# Changing an antibody Fv against a DUF3489 domain-containing protein

The target was a DUF3489 domain-containing protein from Sphingomonadales: MTKQTDTAAAPKRETKINKVVALLKRKQGATLDDMVKATGWLPHTARAAMTGLKKKGHTIERDTRGEVSCYHITKSA

The starting Fv, with heavy (H:) and light (L:) chains each numbered sequentially, was: VH: EVQLVESGAEVKKPGSSVKVSCKASGGTFSNYRDTWVRQAPGQGLEWVGGFFQKSGTANYAQKFQGRVTITADESTSTAYMELTSLTSEDTAVYYCARERIMINRRTAPWGQGTLVTVSS VL: DIQLTQSPSSLSASVGDRVTITCQASQDIENYLNWYQQKPGKAPNLLIYDANKLKTGVPSRFRGSGSGTDFTFTISSLQPEDIATYYCQQDYLIPDTFGQGTRLEIK

Folding the sequences together gives this model.
Amino acid sequence: MTKQTDTAAAPKRETKINKVVALLKRKQGATLDDMVKATGWLPHTARAAMTGLKKKGHTIERDTRGEVSCYHITKSA
Amino acid sequence: EVQLVESGAEVKKPGSSVKVSCKASGGTFSNYRDTWVRQAPGQGLEWVGGFFQKSGTANYAQKFQGRVTITADESTSTAYMELTSLTSEDTAVYYCARERIMINRRTAPWGQGTLVTVSS
Amino acid sequence: DIQLTQSPSSLSASVGDRVTITCQASQDIENYLNWYQQKPGKAPNLLIYDANKLKTGVPSRFRGSGSGTDFTFTISSLQPEDIATYYCQQDYLIPDTFGQGTRLEIK
């Protein structure tokens, strides 16, 4: 796997992670679809990103908006 | 409809503490957020802090950090805001508000306000 | 923290006039902007949420518009009971923040 170790790839990954964090910090939180649309990631990539954020010490809680799961950061790392 | 009723007005001396209560009636839900806002005489609205019911997590405005504690008692449907080390600059009406997170329609009832007067 | 700047700070208008108040956010807050009315001695009363949605029971002369950073609140035909201070408030990020308020008086 040649990670595009070109510097451009790394900044894009950081930018998309920052978008996910920003969405999750909103008072309304974010659905999985919100994260997918903001990043262009597959759904499982967005879920993995949330797992990574939890490992970094963020508290991410799940609730429901209508019939859809919604997530938000209630405590930052 | 949900109604919020706050505790009565208080007169406090500098250096003391105050604890304002906010009792909800007309329903209970998981996943709501309590918000505390104050308003000094003749001034605008200032956010003090908030409380996520589900996680039990509180957040405070920086200027109140270390002096304010926001809690809730689910068995009585009552939220509390405690502010310590009072000065005359803490004289204000303190409002509670509650919102249901992640719903289609927005409702955010407010309490009637609690006047806290800090004077020597 | 997200700063909200209202304009004007106060205004006087006649019954029947169109009143316009603006609110500018220091960053993009999408449509997470609410408008409150506060009469003396009373708690703030929500009029408009999500920038342009009228709360149930609020008269249709009240209107909100805008998104991103620039928002507008309008009273199409001012009534005597509309004397109040009006606040914008963002609920996009914690901490919630309020505009400084606009005091509305009748000429």
């Amino acid at each position: 796997m040649t990670k595009q170790t070109d510097t451009a790839a790394a900044p894009k990954r950081e930018t998309k992670i920052n978008k996910v964090v920003a969405l999750l910090k909103r008072k309304q939180g974010a659905t999985l679809d919100d994260m997918v649309k903001a990043t262009g990631w597959l759904p499982h990539t967005a879920r993995a990103a949330m797992t990574g954020l939890k490992k970094k010490g963020h508290t991410i809680e799940r609730d429901t908006r209508g019939e859809v799961s919604c997530y938000h950061i209630t405590k930052s790392a | 409809e949900v109604q919020l009723v706050e505790s009565g007005a208080e007169v406090k001396k500098p250096g003391s503490s105050v604890k304002v209560s906010c009792k909800a009636s007309g329903g209970t839900f998981s996943n709501y957020r309590d918000t505390w806002v104050r308003q000094a005489p003749g001034q605008g609205l200032e956010w003090v802090g908030g409380f996520f019911q589900k996680s039990g997590t509180a957040n405070y405005a920086q200027k109140f950090q270390g002096r304010v504690t926001i809690t809730a008692d689910e068995s009585t449907s009552t939220a509390y805001m405690e502010l310590t080390s009072l000065t005359s600059e803490d004289t204000a009406v303190y409002y509670c508000a509650r919102e249901r997170i992640m719903i289609n329609r927005r409702t955010a009832p407010w309490g009637q306000g609690t006047l806290v007067t800090v004077s020597s | 923290d997200i700063q909200l700047t209202q304009s004007p700070s106060s205004l006087s208008a006649s019954v029947g006039d169109r009143v316009t108040i603006t609110c500018q956010a220091s960053q993009d807050i999408e449509n997470y902007l609410n408008w409150y009315q506060q009469k003396p001695g009373k708690a703030p009363n929500l009029l408009i949420y999500d920038a342009n949605k009228l709360k149930t029971g609020v008269p249709s002369r009240f209107r909100g518009s805008g998104s991103g950073t620039d928002f507008t609140f309008t009273i199409s035909s001012l009534q005597p009971e509309d004397i109040a201070t009006y606040y914008c408030q963002q609920d996009y990020l914690i901490p919630d923040t309020f505009g400084q308020g606009t005091r509305l008086e009748i000429k």

Nothing was tested at the bench; every structure and every effect on binding was a model's prediction.

## L:Pro95Ile

The first candidate changed L:Pro95 in CDR-L3, whose contacts were unknown because the starting design could not be placed reliably. Versus that design, L:Pro95Ile was predicted to bind better, and it became the reference. The isoleucine made no lasting contact, so any benefit was probably indirect, perhaps from freeing the backbone of proline's ring.

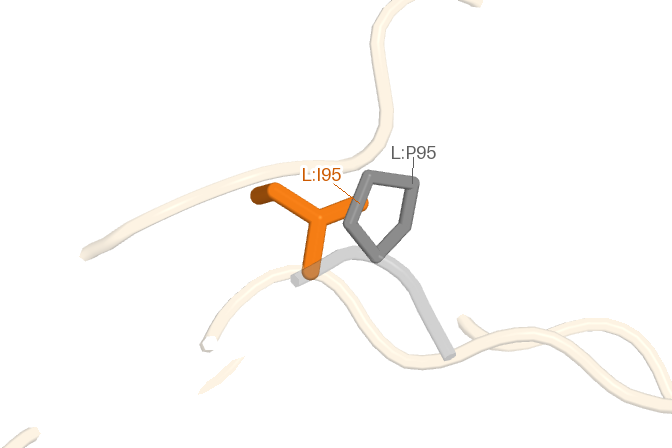
L:Pro95Ile, with no target residue near enough to draw; close-ups show old side chains in gray, new ones in orange and target residues in blue. In every panel, a dashed line is a polar contact in that particular model; the text follows the consensus of the predictions, so the two can differ.

## L:Tyr92Thr

L:Tyr92 in CDR-L3 lay against target Arg26, and its backbone hydrogen-bonded to that of target Lys27. With L:Tyr92Thr, predicted affinity fell sharply, and the reference stood. No dependable pose remained. Threonine probably could not replace the broad ring against the arginine.

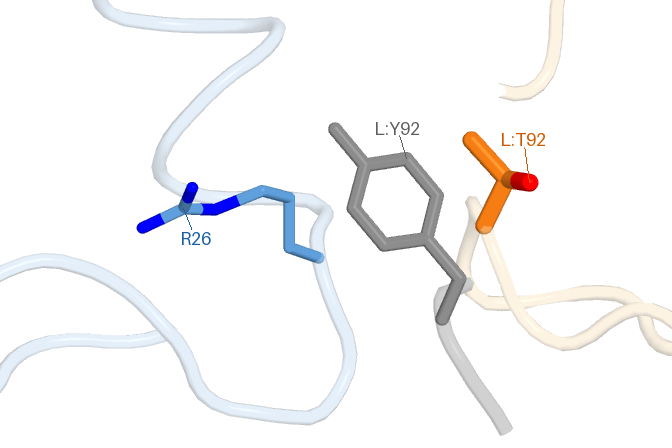
L:Tyr92Thr beside target Arg26.

## L:Ile94Glu

L:Ile94, also in CDR-L3, rested on target Lys27 and Thr74. L:Ile94Glu produced weaker predicted binding and was dropped. The glutamate only grazed target Lys25. Target Lys27 gained a salt bridge with L:Asp91 but lost one with L:Asp96, and H:Asn59 lost its hydrogen bond to the target's Thr74 backbone. A compact nonpolar group apparently suited this spot better than another charge.

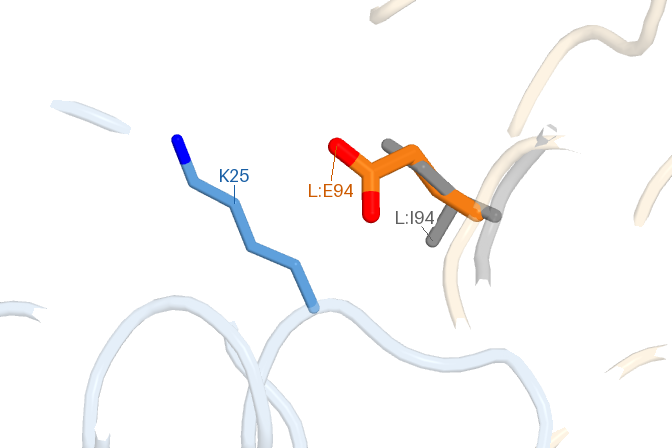
L:Ile94Glu near target Lys25, with the old binder laid onto the new pose.

## L:Asp91Ser

L:Asp91 in CDR-L3 leaned against target Lys27. After L:Asp91Ser, the modelled hold was neither appreciably tighter nor looser, so aspartate stayed. Serine just brushed the lysine, and H:Asn31 lost a hydrogen bond to target Glu61. Neither contact seemed essential at this stage.

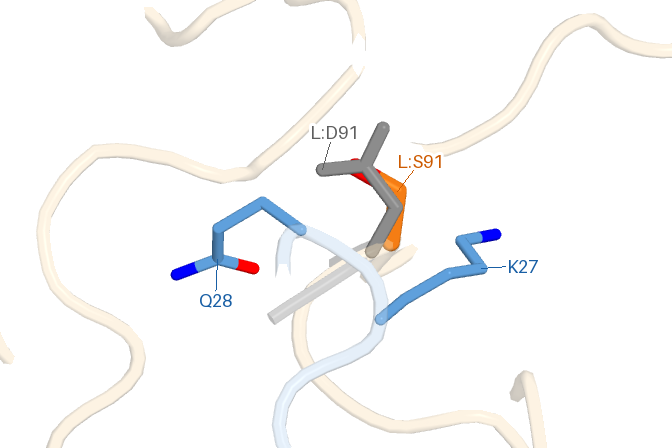
L:Asp91Ser with target Lys27 and Gln28.

## H:Ile103Gln

H:Ile103 in CDR-H3 made only glancing contact with target Thr64. The binder with H:Ile103Gln was a stronger predicted hit and became the reference. Glutamine lightly touched target Asp63 as well as Thr64, while H:Asn31 gave up its bond to target Glu61 and settled against Asp63. An amide plausibly suited this polar stretch of strand better than a hydrocarbon.

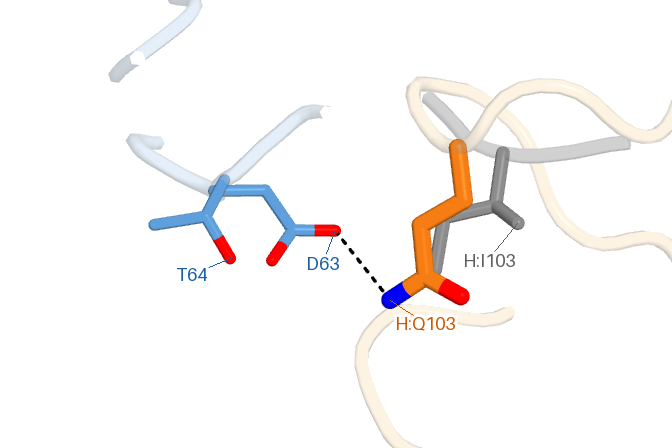
H:Ile103Gln with target Asp63 and Thr64.

## H:Phe52Arg, H:Gln53Arg and H:Met102Leu

In CDR-H2, H:Phe52 covered target His72 and Thr74, while H:Gln53 had no persistent partner. In CDR-H3, H:Met102 lay across target Asp63, Cys70, Tyr71 and His72, its backbone hydrogen-bonded to Arg65. The variant with all three changes was a far weaker predicted binder and was discarded.

H:Arg52 kept the phenylalanine's partners and H:Arg53 found none. H:Leu102 met only target Gln28 and Asp63, and H:Ser55 lost hydrogen bonds to target Glu61 and Thr74. Losing methionine's reach may have mattered, but no single change could be blamed.

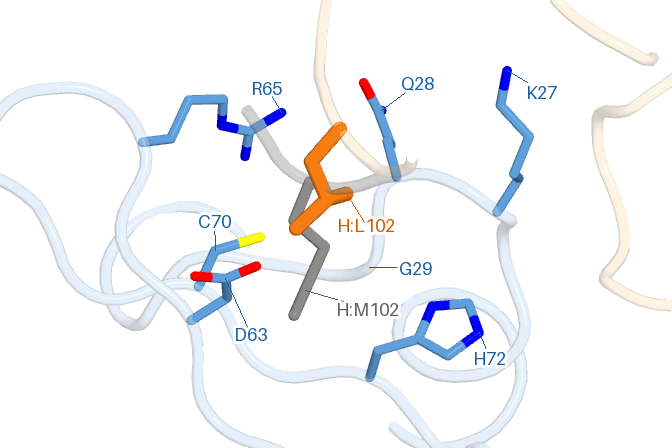
H:Met102Leu with target Lys27, Gln28, Gly29, Asp63, Arg65, Cys70 and His72.

## H:Ser55Arg

H:Ser55 in CDR-H2 hydrogen-bonded to target Glu61 and Thr74, with its backbone also bonding to Glu61. Versus the reference, H:Ser55Arg was predicted to bind far worse and was rejected. The complex no longer had a trustworthy pose. Although arginine can pair with glutamate, it was probably too bulky where a small hydroxyl had fitted closely.

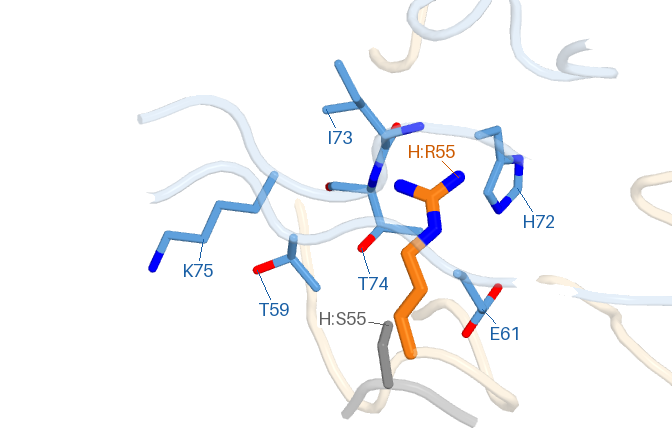
H:Ser55Arg laid onto the earlier design's pose, with target Thr59, Glu61 and His72 through Lys75.

## H:Ile101Phe, H:Met102Gly and L:Glu30Tyr

H:Ile101 in CDR-H3 sat against target Lys27 and His72, next to H:Met102 and its contacts along the strands. L:Glu30 in CDR-L1 formed a salt bridge with target Arg26. With these changes together, expected affinity dropped steeply, and none was kept. The binder could not be positioned with any certainty. Added bulk, a missing side chain and a lost charge pair could each have contributed.

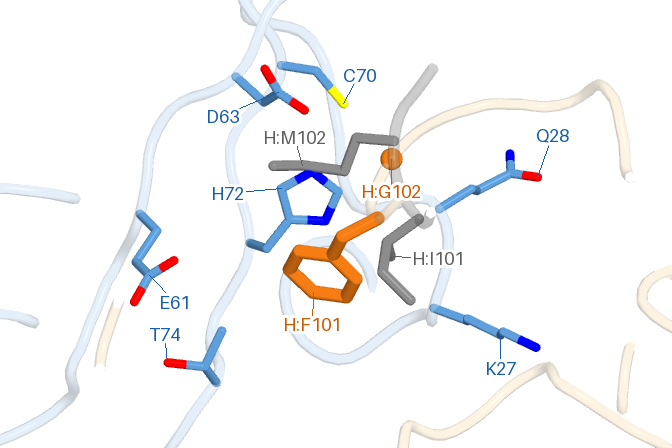
H:Met102Gly and H:Ile101Phe with target Lys27, Gln28, Glu61, Asp63, Cys70, His72 and Thr74.

## L:Leu93Lys

L:Leu93 in CDR-L3 skimmed target Lys25 and Lys27. L:Leu93Lys produced tighter predicted binding and became the reference. The lysine skimmed the same residues, while H:Phe52 gained contact with target Glu61 and H:Lys54 lost it. These contacts did not explain why a positive charge helped near other lysines.

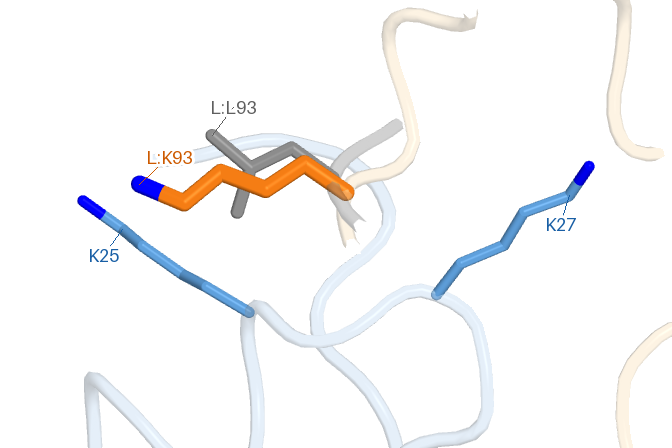
L:Leu93Lys with target Lys25 and Lys27.

## H:Ser30Arg, H:Gln53Leu and L:Asn31Lys

H:Ser30 in CDR-H1, H:Gln53 in CDR-H2 and L:Asn31 in CDR-L1 all lacked a stable target partner. With all three changed, the modelled hold was tighter, and this candidate became the reference. The new residues also stayed out of contact, but target Gln28 gained packing from H:Ile101 and a hydrogen bond from L:Asp91. The benefit was probably indirect and could not be assigned to any one change.

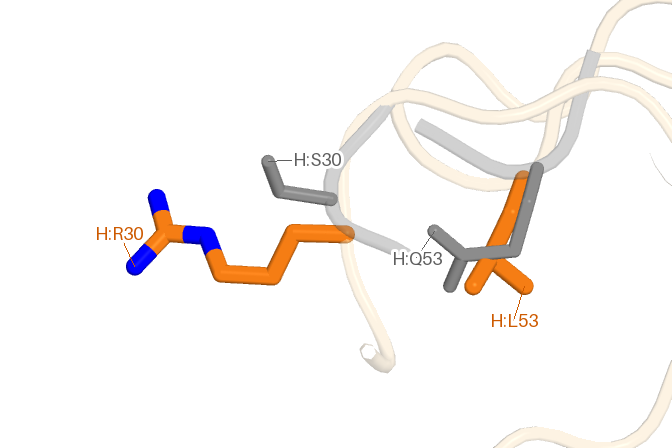
H:Ser30Arg and H:Gln53Leu, with no target residue close enough to draw.

## H:Met102Val

H:Met102 now touched target Gln28 as well as Asp63, Cys70, Tyr71 and His72, and retained its backbone bond to Arg65. The binder with H:Met102Val was a much weaker predicted hit, so methionine stayed. Valine reached only target Asp63, Arg65 and Cys70, and H:Ile101 came away from target Lys27 and Gln28. A short, branched side chain apparently could not span the site, despite being nonpolar.

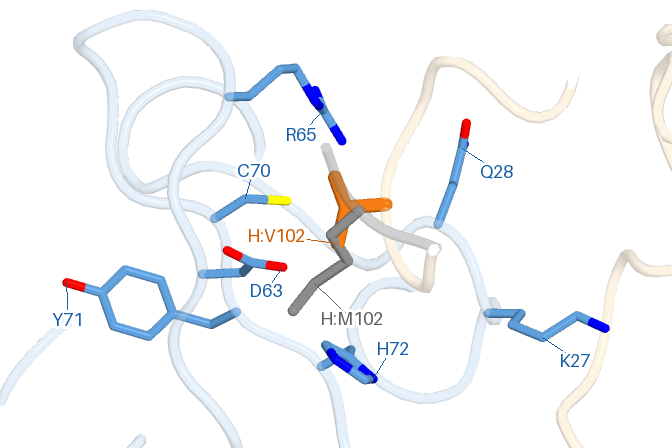
H:Met102Val with target Lys27, Gln28, Asp63, Arg65, Cys70, Tyr71 and His72.

## H:Phe52Lys

H:Phe52 lay over target Glu61, His72 and Thr74. The H:Phe52Lys variant was a far weaker predicted binder and was set aside. The lysine left those residues for a salt bridge with target Asp63, as H:Lys54 formed another. Meanwhile H:Ser55 lost its grip on target Glu61, and H:Thr57 left target Thr59. The new charge pairs seemingly could not replace a flat ring that helped seat CDR-H2.

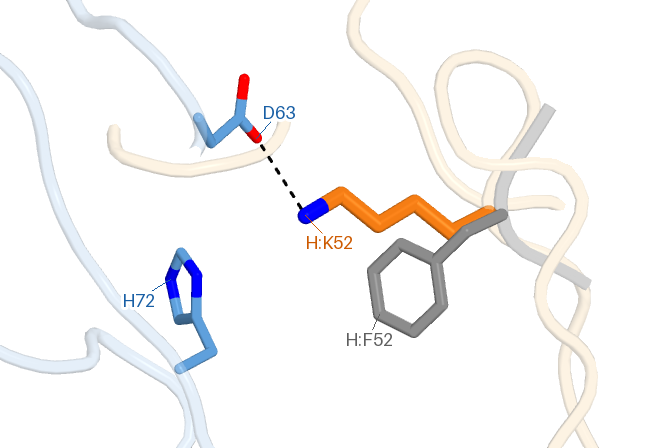
H:Phe52Lys with target Asp63 and His72, the old binder laid onto the new pose.

## L:Lys55Gln

L:Lys55 in CDR-L2 had no regular contact with the target. Versus the reference, L:Lys55Gln was predicted to bind better, and it was carried forward. Glutamine made no contact either, but the H:Met102 backbone gained a hydrogen bond to target Gln28, and H:Gln103 gained one to target Asp63. Removing a positive charge may have helped against this basic target, though added lysines had been accepted elsewhere.

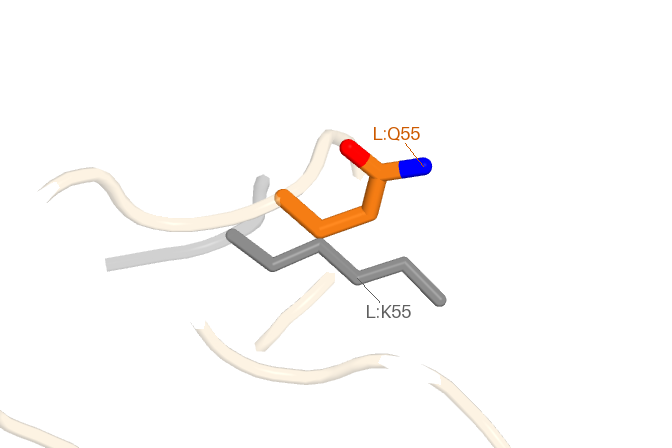
L:Lys55Gln, with no target residue within drawing range.

## H:Met102Asn

H:Met102 held its broad packing, now with backbone bonds to both target Gln28 and Arg65. With H:Met102Asn, predicted affinity decreased greatly, and the reference stood. Asparagine hydrogen-bonded to target Arg65 and the Gln28 backbone, but packed only against Cys70. Target Asp63 lost its salt bridge with H:Arg100 and its bond with H:Gln103. As with the other replacements here, methionine's long, flexible chain was probably what was missing.

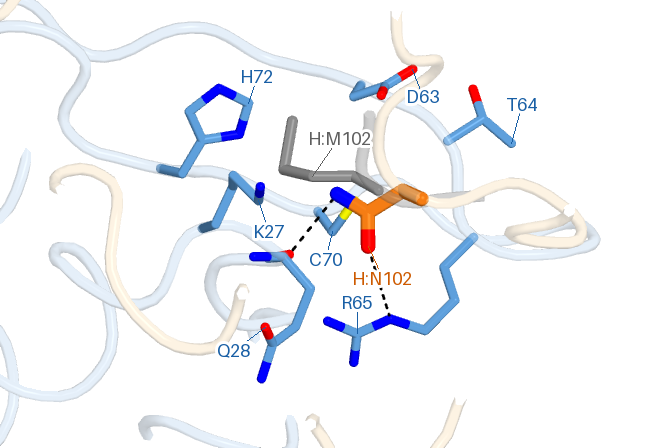
H:Met102Asn with target Lys27, Gln28, Asp63, Thr64, Arg65, Cys70 and His72.

## L:Tyr32Asn

L:Tyr32 in CDR-L1 pressed against target Gln28. L:Tyr32Asn produced weaker predicted binding and was not retained. Asparagine hydrogen-bonded to Gln28, but that target residue lost its packing with H:Ile101 and its bond to the H:Met102 backbone. The ring had probably kept Gln28 positioned for CDR-H3.

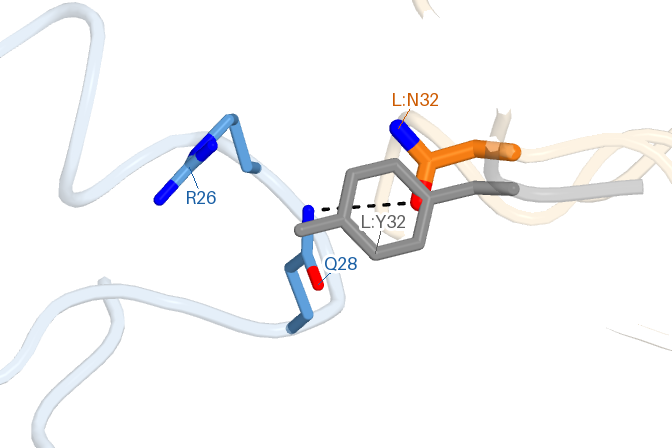
L:Tyr32Asn with target Arg26 and Gln28.

## L:Ile94Phe

L:Ile94 at this point rested on target Lys27. After L:Ile94Phe, the modelled hold was much looser, so isoleucine stayed. The ring touched target Lys25, Lys27 and Ile73, yet H:Asn31, H:Phe52 and H:Thr57 lost contacts with target Asp63, Glu61 and Thr74, respectively. The added bulk may have shifted the heavy chain. Together with the glutamate result, this suggested a need for a nonpolar residue of moderate size.

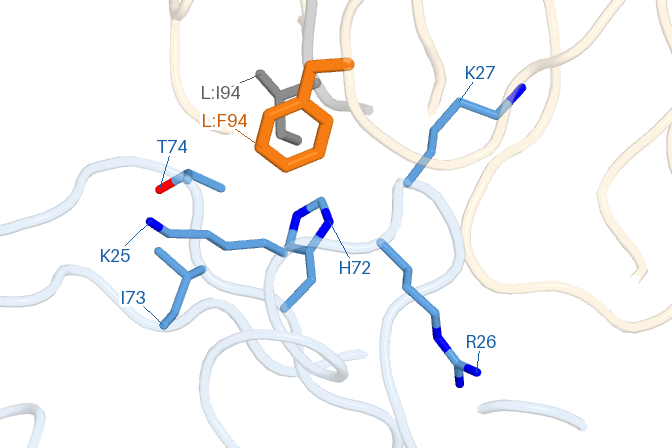
L:Ile94Phe with target Lys25, Arg26, Lys27, His72, Ile73 and Thr74.

## The final design

The best design combined H:Ser30Arg, H:Gln53Leu, H:Ile103Gln, L:Asn31Lys, L:Lys55Gln, L:Leu93Lys and L:Pro95Ile. It had a confidently modelled interface and was predicted to bind far better than the start.

Its sequence was: VH: EVQLVESGAEVKKPGSSVKVSCKASGGTFRNYRDTWVRQAPGQGLEWVGGFFLKSGTANYAQKFQGRVTITADESTSTAYMELTSLTSEDTAVYYCARERIMQNRRTAPWGQGTLVTVSS VL: DIQLTQSPSSLSASVGDRVTITCQASQDIEKYLNWYQQKPGKAPNLLIYDANKLQTGVPSRFRGSGSGTDFTFTISSLQPEDIATYYCQQDYKIIDTFGQGTRLEIK

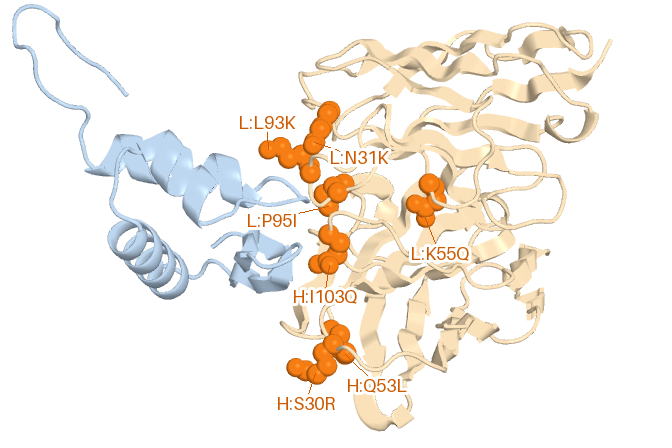
The final complex, with the target pale blue, the binder pale orange and side chains that differ from the start as orange spheres.

## What this target wants from a binder

On the target's strands, the predictions favored a long, flexible methionine at H:102, reaching from Asp63 and Cys70–His72 to the loop residue Gln28. They also favored an aromatic ring at H:52 over Glu61, His72 and Thr74, and a small hydroxyl at H:55 beside Glu61. Target Asp63 drew polar partners in H:Asn31, H:Arg100 and H:Gln103.

On the target's Arg26–Gln28 loop, they favored tyrosines at L:92 and L:32 and a compact nonpolar residue at L:94. Acidic partners completed the modelled site, with L:Glu30 paired to target Arg26, and H:Glu99 and L:Asp96 to target Lys27, though none was changed alone.

The predictions argued against shorter side chains at H:102, long basic ones at H:52 or H:55, and an acid or a large ring at L:94. New salt bridges and hydrogen bonds did not make up for lost packing. The predicted gains came from positions with little or no initial contact, which favored keeping the central residues and varying those around them.